The starting design is a 112-residue nanobody that sits against a largely helical patch of its target, an antibiotic biosynthesis monooxygenase from the Bacteroidota/Chlorobiota group. Every structure and binding effect described here is computed, not measured.

Target sequence: MPKPLIRIVTMTFRPECAAAFVQLFDSVSDRIRRSPGCRHLTLLRDVDHPARFTTYSVWDSQDHLDDYRATTLFETTWKETKSMFAEPPVATSYVVERSDGAITSNQPLAGT

Starting nanobody: EVQLVESGGGLVQAGGSLRLSCVASGITLKDNFTAWYRQPPGNERDWVATINIFGPGYADSVKGRFTVSRDNAKNTLYLQMNSLEPEDTATYYCWDLRNNIWGQGTLVTVSS

The predicted pose of the binder on its target:
Amino acid sequence: MPKPLIRIVTMTFRPECAAAFVQLFDSVSDRIRRSPGCRHLTLLRDVDHPARFTTYSVWDSQDHLDDYRATTLFETTWKETKSMFAEPPVATSYVVERSDGAITSNQPLAGT
Amino acid sequence: EVQLVESGGGLVQAGGSLRLSCVASGITLKDNFTAWYRQPPGNERDWVATINIFGPGYADSVKGRFTVSRDNAKNTLYLQMNSLEPEDTATYYCWDLRNNIWGQGTLVTVSS
């Protein structure tokens, strides 16, 4: 199996938009997780910057991420998201080099 | 020119109901990301409810009591507020995220 792809996107919003972005994420996150090849999706908020968020997502491959990014779901969601930015977003893709856990699975990180 | 005009605020006893309206001109609200915010006296503006293309969403403090809706024929966003509490006292604002336009606000006062 090819190594999974980790996609990290950090977004800084205008302060008044932070709650609206979280609501947008909540309204689409299940649909994104059901995209072909999507293994995991988590939204993180910066502890020192309450309007800065990071999406952490795991994909079966770059091709799966590219296919998702070509969908109407992505296009519509991103158009709304871009309108809320205070700063340009930063996006980087990774493969796992070393790990001691389930960072690339859809298993919850907290114990069950 | 784009304008949002709120109405329907007033004085109401605790346990009562009000319906707020936000009439838009210069834009079509259909398919827009629109929201209700409120600013309690002496406090910052807080998110209340949102409609986006994926549906409505609510702040935890108003879930089950407030309902947001849109009438596309009248180009109007509504907020139905039931079971009002004194803590709901605030100026309520309509916001169109895409154009970053706020209304002038309508005051709601909930007395015990």
């Amino acid at each position: 199996m090819p190594k999974p792809l980790i996609r990290i996107v950090t977004m800084t919003f205008r302060p008044e938009c932070a709650a609206a972005f979280v609501q947008l994420f909540d309204s689409v996150s299940d649909r994104i997780r059901r995209s072909p090849g999507c293994r995991h999706l988590t939204l993180l908020r910066d502890v020192d910057h309450p309007a800065r968020f990071t999406t952490y997502s795991v994909w079966d491959s770059q091709d799966h991420l590219d296919d998702y990014r070509a969908t109407t779901l992505f296009e519509t969601t991103w158009k709304e998201t871009k309108s809320m930015f205070a700063e340009p977003p930063v996006a980087t893709s990774y493969v796992v080099e070393r790990s001691d856990g389930a960072i690339t699975s859809n298993q919850p990180l907290a114990g069950t | 020119e784009v304008q949002l005009v709120e109405s329907g605020g007033g004085l109401v006893q605790a346990g009562g109901s009000l319906r707020l309206s936000c009439v838009a001109s210069g834009i079509t609200l259909k398919d827009n990301f629109t929201a209700w915010y409120r600013q309690p006296p002496g406090n910052e503006r807080d998110w209340v409810a949102t409609i986006n293309i994926f549906g409505p969403g609510y702040a935890d403090s108003v879930k089950g009591r407030f309902t947001v809706s849109r009438d596309n024929a009248k180009n109007t966003l509504y907020l139905q507020m039931n079971s009002l509490e004194p803590e709901d006292t605030a100026t309520y604002y309509c916001w169109d995220l895409r154009n970053n336009i706020w209304g002038q606000g309508t005051l709601v006062t909930v007395s015990s």

Residues are numbered sequentially along each chain, not by an antibody scheme. In CDR1, F33 lies against the target's A20, L24 and E80. In CDR2, F54 nestles among target residues L24, S27, V28, R31 and L73, while T50 and I53 meet the target's Q23 and T76. CDR3 sets W95 against target C17 and L97 against target M84, and its R98 forms a salt bridge with target E80. Framework residues Y37, W47 and W102 reach the target's E16, A19 and Q23.

Each variant is built on and compared with the reference, the best design so far.

What happens when P56W in CDR2 and L97W in CDR3 add two tryptophans?

Prediction: The pair is expected to reduce affinity sharply. P56 grazes target Q23 and L97 rests on target M84, but the variant has no reliable bound pose. Excess bulk at either site could be responsible.

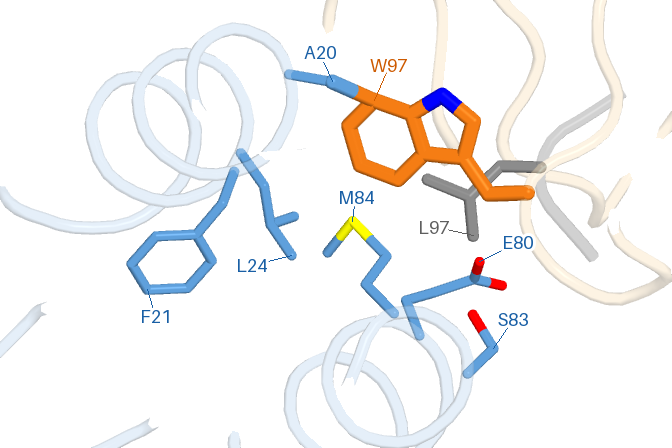
L97W near target E80, S83 and M84, with the old side chain gray, the new one orange and target residues blue. Each close-up shows one of several predicted models, with close polar atoms joined by dashes; the text counts only contacts that most of the models share.

How does F33Y, which adds a hydroxyl in CDR1, fare?

Prediction: It is expected to reduce affinity. Phenylalanine lies against target A20, L24 and E80, whereas the tyrosine variant cannot be placed with confidence. The hydroxyl may be hard to accommodate in this version of the interface.

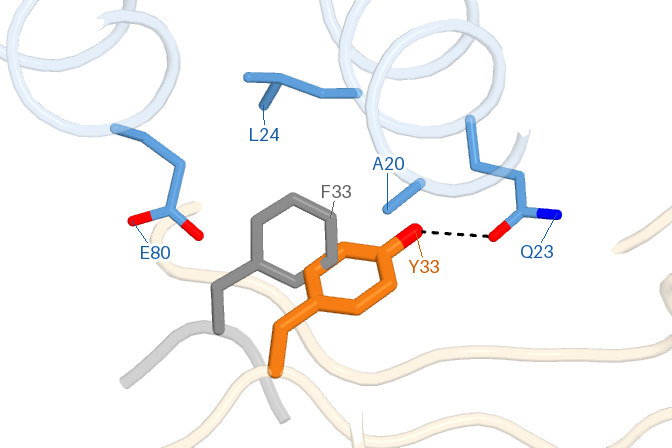
F33Y beside target A20, Q23, L24 and E80.

What about a small, branched side chain there, F33V?

Prediction: Valine is expected to enhance affinity, and this variant becomes the reference. V33 gives up the ring's packing and only brushes target E80. Binder R98 loses its salt bridge to E80, but also its closeness to the like-charged target K79. These contacts do not clearly explain the gain.

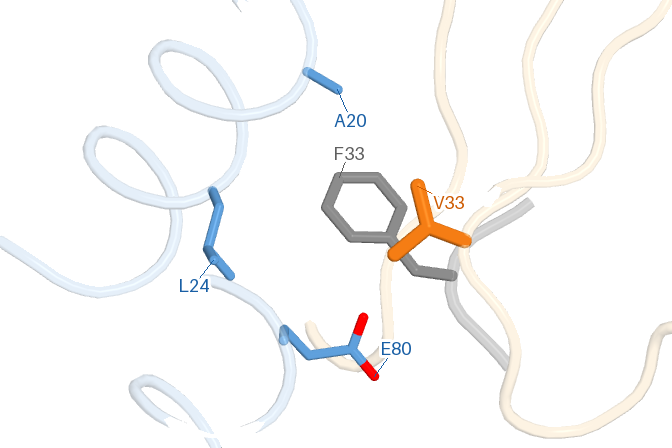
F33V with target A20, L24 and E80.

What follows from pairing T50N with F54V in CDR2?

Prediction: Together they are expected to reduce affinity greatly. T50 has only light contact with target A20 and Q23, while F54 covers the patch around target L24, V28 and L73. No dependable pose emerges. Valine may be too short for that patch, though the two substitutions cannot be separated.

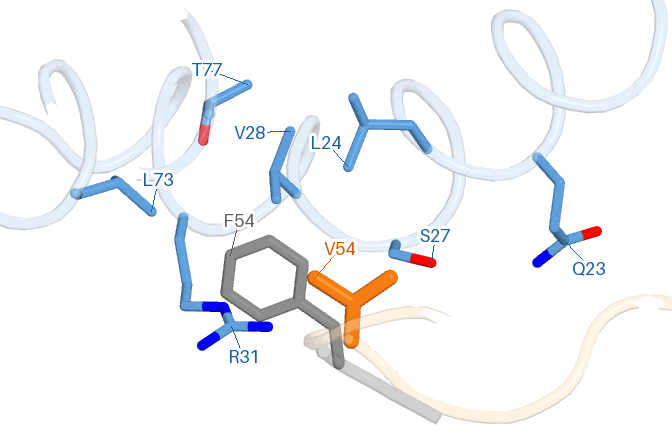
F54V laid onto the earlier pose, among target L24, V28, R31 and L73.

How do two hydrophobic CDR2 substitutions, N52I and G57V, behave?

Prediction: They are expected to reduce affinity by a wide margin. In the reference, N52 hydrogen bonds to target S27 and G57 skims target Q23. The variant's placement is uncertain, but isoleucine's side chain cannot make that bond, and valine restricts a backbone that glycine leaves flexible.

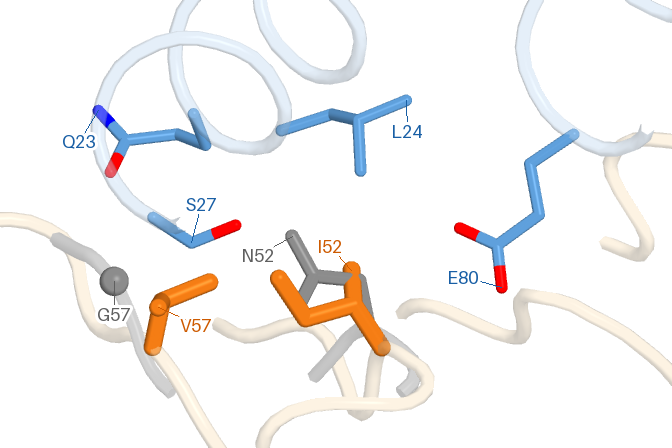
N52I and G57V near target Q23, L24 and S27.

What does N52Q do on its own?

Prediction: This substitution is expected to reduce affinity strongly. Glutamine keeps the amide but adds a methylene, and no convincing pose results. The hydrogen bond to target S27 may depend on asparagine's exact reach.

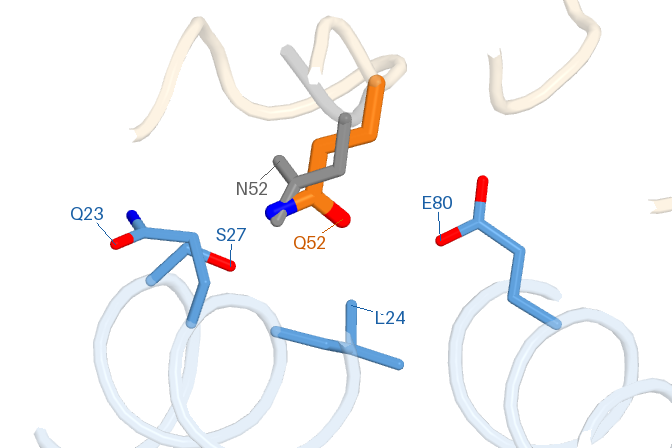
N52Q beside target Q23, L24 and S27.

What if neighbouring CDR2 residues change together, as I53L and F54P?

Prediction: The combination is expected to reduce affinity steeply. I53 leans on target T76 and F54 fills the adjoining patch, but the variant finds no clear seat. Proline removes the aromatic ring and constrains the loop, though leucine could also contribute.

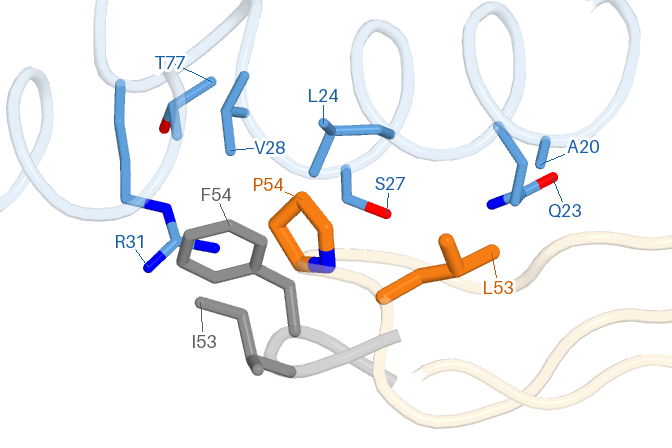
I53L and F54P laid onto the earlier pose, near target L24, S27, V28 and R31.

How does the shorter polar side chain of N52S compare?

Prediction: Serine is expected to reduce affinity greatly. The complex is too uncertain to show whether the bond to target S27 survives. With both longer and shorter polar groups faring poorly, polarity alone seems insufficient here.

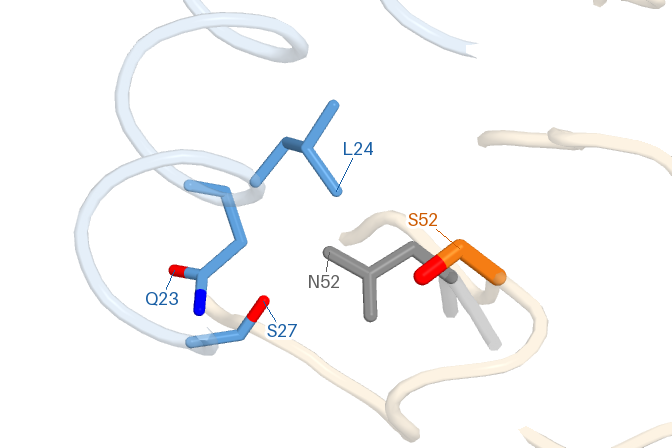
N52S with target Q23, L24 and S27.

What comes of F54L with L97F, which takes a ring from CDR2 and puts one in CDR3?

Prediction: The exchange is expected to reduce affinity sharply, and it yields no trustworthy pose. Leucine may underfill the patch around target V28 and L73, or phenylalanine may crowd target M84. Keeping both positions hydrophobic is apparently not enough.

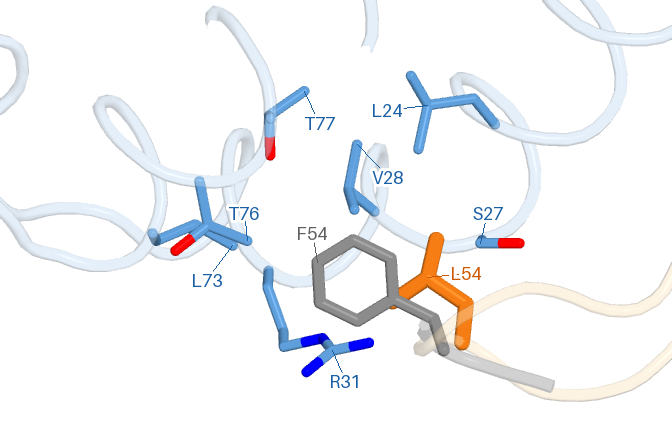
F54L laid onto the earlier pose, among target L24, V28, R31 and L73.

What is the effect of T50S in CDR2 together with L97N in CDR3?

Prediction: This pair is expected to enhance affinity, and both substitutions enter the reference. S50, like threonine, only skims target A20 and Q23. Where leucine rested on target M84, N97 hydrogen bonds to target R14 and S83, and its backbone also bonds to R14. Binder I53 gains a backbone hydrogen bond to target E80. An amide plausibly suits this polar edge, although serine's share is not isolated.

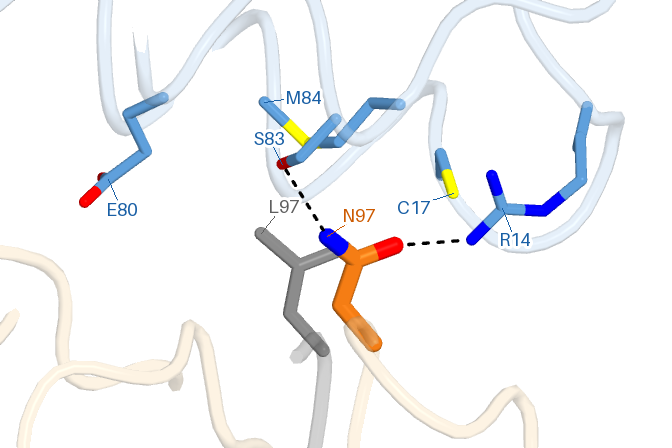
L97N near target R14, S83 and M84.

How does F54P behave as a single substitution?

Prediction: Alone, it is expected to reduce affinity severely. The reference ring contacts target L24, S27, V28, R31, L73 and now T77, while the proline variant has no settled pose. Lost packing, an altered loop or both could account for this.

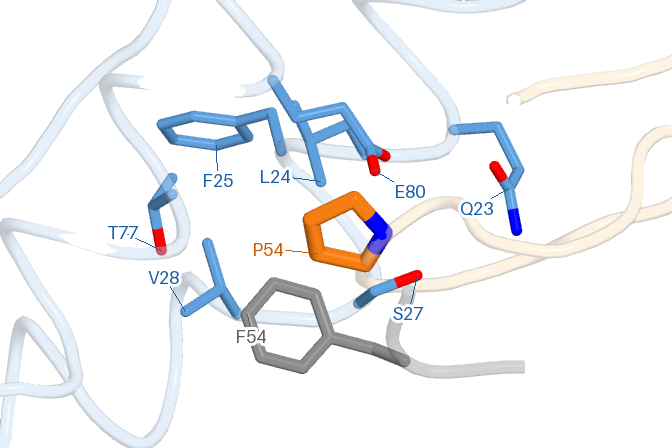
F54P laid onto the earlier pose, beside target L24, S27, V28 and T77.

What happens with V33Y in CDR1 and P56T in CDR2?

Prediction: These substitutions are expected to enhance affinity greatly, and both are carried forward. V33 packed only against target E80. Y33 spreads across target A20, Q23, L24, E80 and M84, hydrogen bonds to Q23 and the A20 backbone, and bonds through its own backbone to E80. T56, like proline, just grazes target Q23. Binder Y37, W47 and S50 gain packing, while I53 loses its hold on target T76 and E80.

Tyrosine's ring and hydroxyl seem well matched to this mixed surface, yet the same residue fared poorly in the starting design. It now has S50, T56 and N97 alongside it, so its value probably depends on that context.

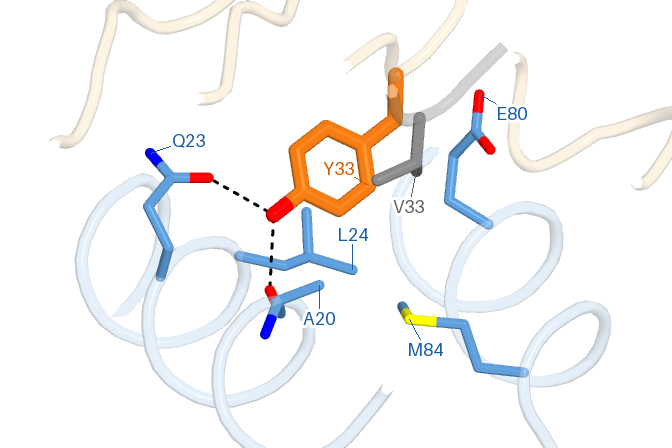
V33Y among target A20, Q23, L24, E80 and M84.

Where do N32F in CDR1 and I53M in CDR2 lead?

Prediction: They are expected to reduce affinity heavily. N32 only brushes target E80, as I53 does target T76, and the variant cannot be reliably positioned. Such light contacts do not explain so large a loss.

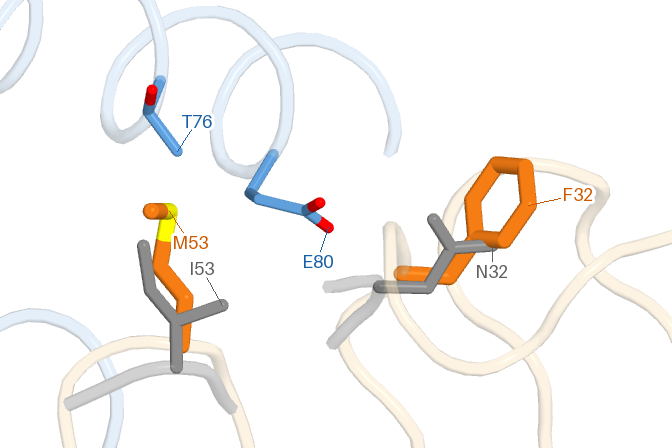
N32F and I53M near target T76 and E80.

What does W95K, a new positive charge in CDR3, do?

Prediction: Lysine is expected to reduce affinity strongly. Tryptophan covers the nonpolar target residues C17, A20 and M84. K95 gives up that packing and sits near the positive target R14, while binder Y33 loses its packing on target Q23. Lost hydrophobic contact and charge repulsion probably both count.

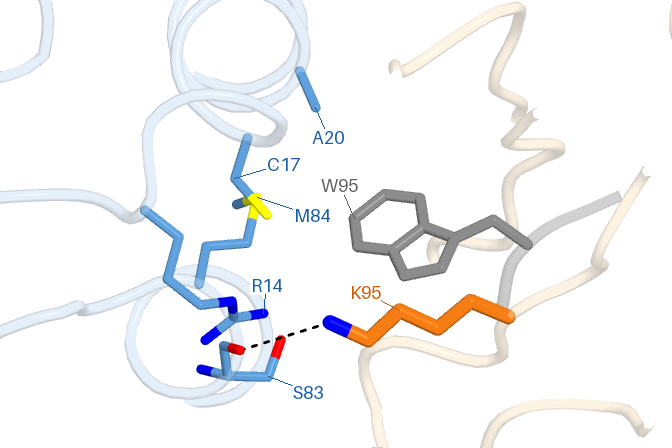
W95K with target R14, C17, A20 and M84.

How does CDR2 respond to N52R with T56S?

Prediction: This variant is expected to reduce affinity greatly, and its pose is unresolved. N52 bonds to target S27, whereas T56 hardly meets target Q23. The long, charged arginine is the likelier cause given earlier results at position 52, but it is not tested alone.

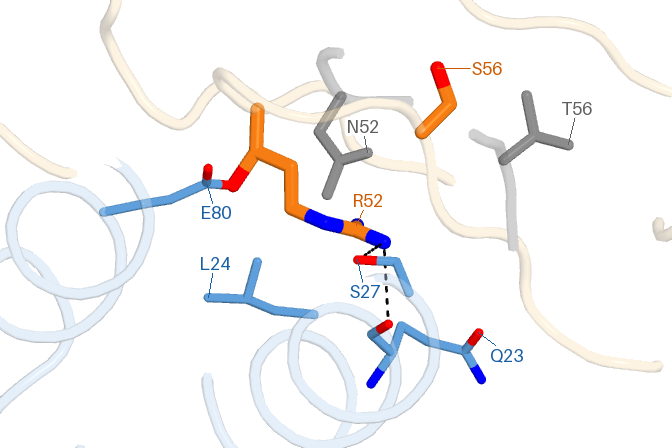
N52R and T56S near target Q23, L24 and S27.

What about N52S combined with N100T in CDR3?

Prediction: The two are expected to reduce affinity sharply. Both replace hydrogen-bonding asparagines, N52 paired with target S27 and N100 with target R14, and no credible pose remains. N52S was already costly in an earlier reference, so the importance of N100 stays open.

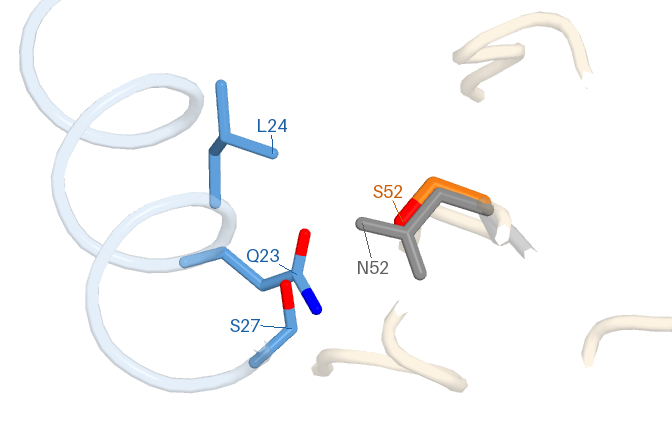
N52S laid onto the earlier pose, beside target Q23, L24 and S27.

What if I53V accompanies N97L, a return to the starting leucine?

Prediction: That pairing is expected to reduce affinity steeply. I53 makes little contact with target T76, but N97 now hydrogen bonds to target E80, bonds through its backbone to target S83 and rests on target M84. The variant's pose is doubtful. Losing the amide is a plausible cause, though valine may contribute.

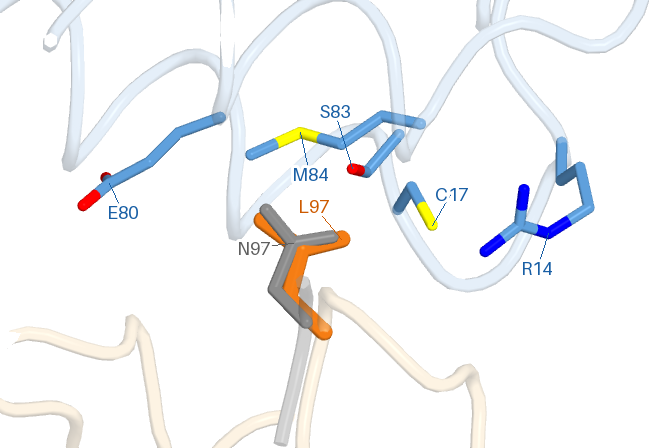
N97L near target E80, S83 and M84.

How does a smaller aromatic ring, Y33H, perform?

Prediction: Histidine is expected to reduce affinity greatly. It keeps the backbone-mediated hydrogen bonds with target A20 and E80 and still lies against target L24, E80 and M84. However, it loses the bond to target Q23 and the packing on A20 and Q23. Binder F54 gains contact with target T76, apparently too little to replace tyrosine's reach.

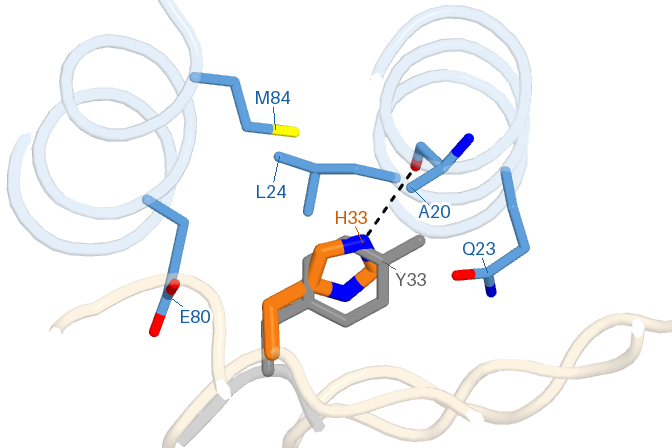
Y33H among target A20, Q23, L24, E80 and M84.

What changes with T56I in CDR2?

Prediction: Affinity is expected to stay about the same, so the reference keeps threonine. Either side chain only grazes target Q23. Binder S50 trades packing on Q23 for a hydrogen bond, Y33 loses its packing there, and I53 and F54 gain contact with target T76. These shifts appear to balance out.

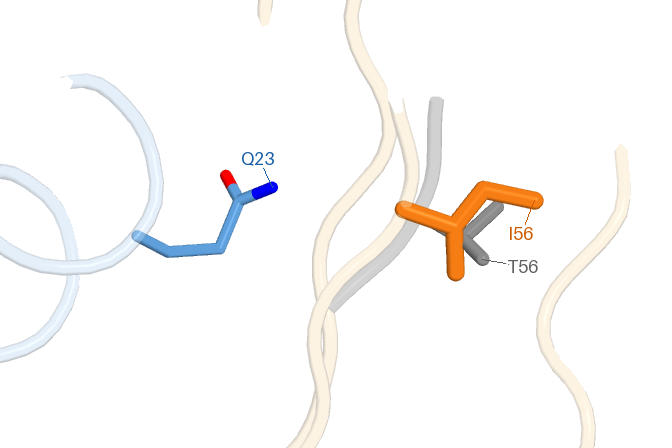
T56I beside target Q23.

The best design overall is the one reached with V33Y and P56T. It differs from the start by F33Y, T50S, P56T and L97N, has a confidently modelled interface, and is predicted to bind far more strongly.

Final nanobody: EVQLVESGGGLVQAGGSLRLSCVASGITLKDNYTAWYRQPPGNERDWVASINIFGTGYADSVKGRFTVSRDNAKNTLYLQMNSLEPEDTATYYCWDNRNNIWGQGTLVTVSS

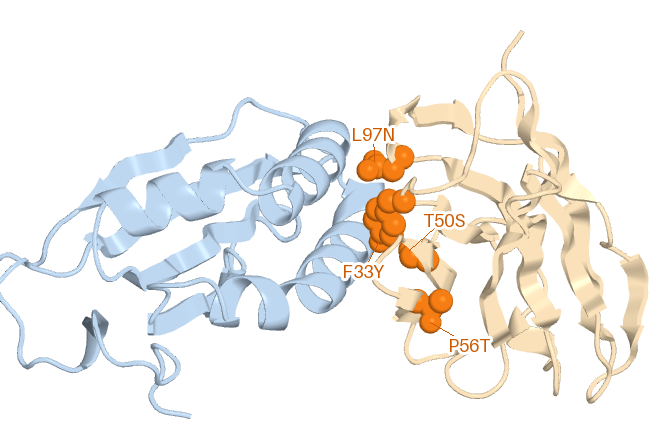
The final complex, with the target pale blue, the binder pale orange and side chains that differ from the start as orange spheres.

For this target, the predictions favor aromatic packing supported by well-placed hydrogen bonds. On the binder, that means phenylalanine at 54 against target V28, R31 and L73, tryptophan at 95 over target C17, A20 and M84, and tyrosine at 33 reaching target A20 and Q23, at least in the company of S50, T56 and N97. They also favor asparagine at 52 for target S27 and, on evidence from paired substitutions, at 97 for target E80 and S83. Framework Y37 and W47 add contacts, and position 56 accepts threonine or isoleucine.

The predictions argue against replacing N52, even with another polar residue, giving up the ring at 54, shrinking the established Y33 to histidine, or putting a positive charge at 95 beside the target's R14.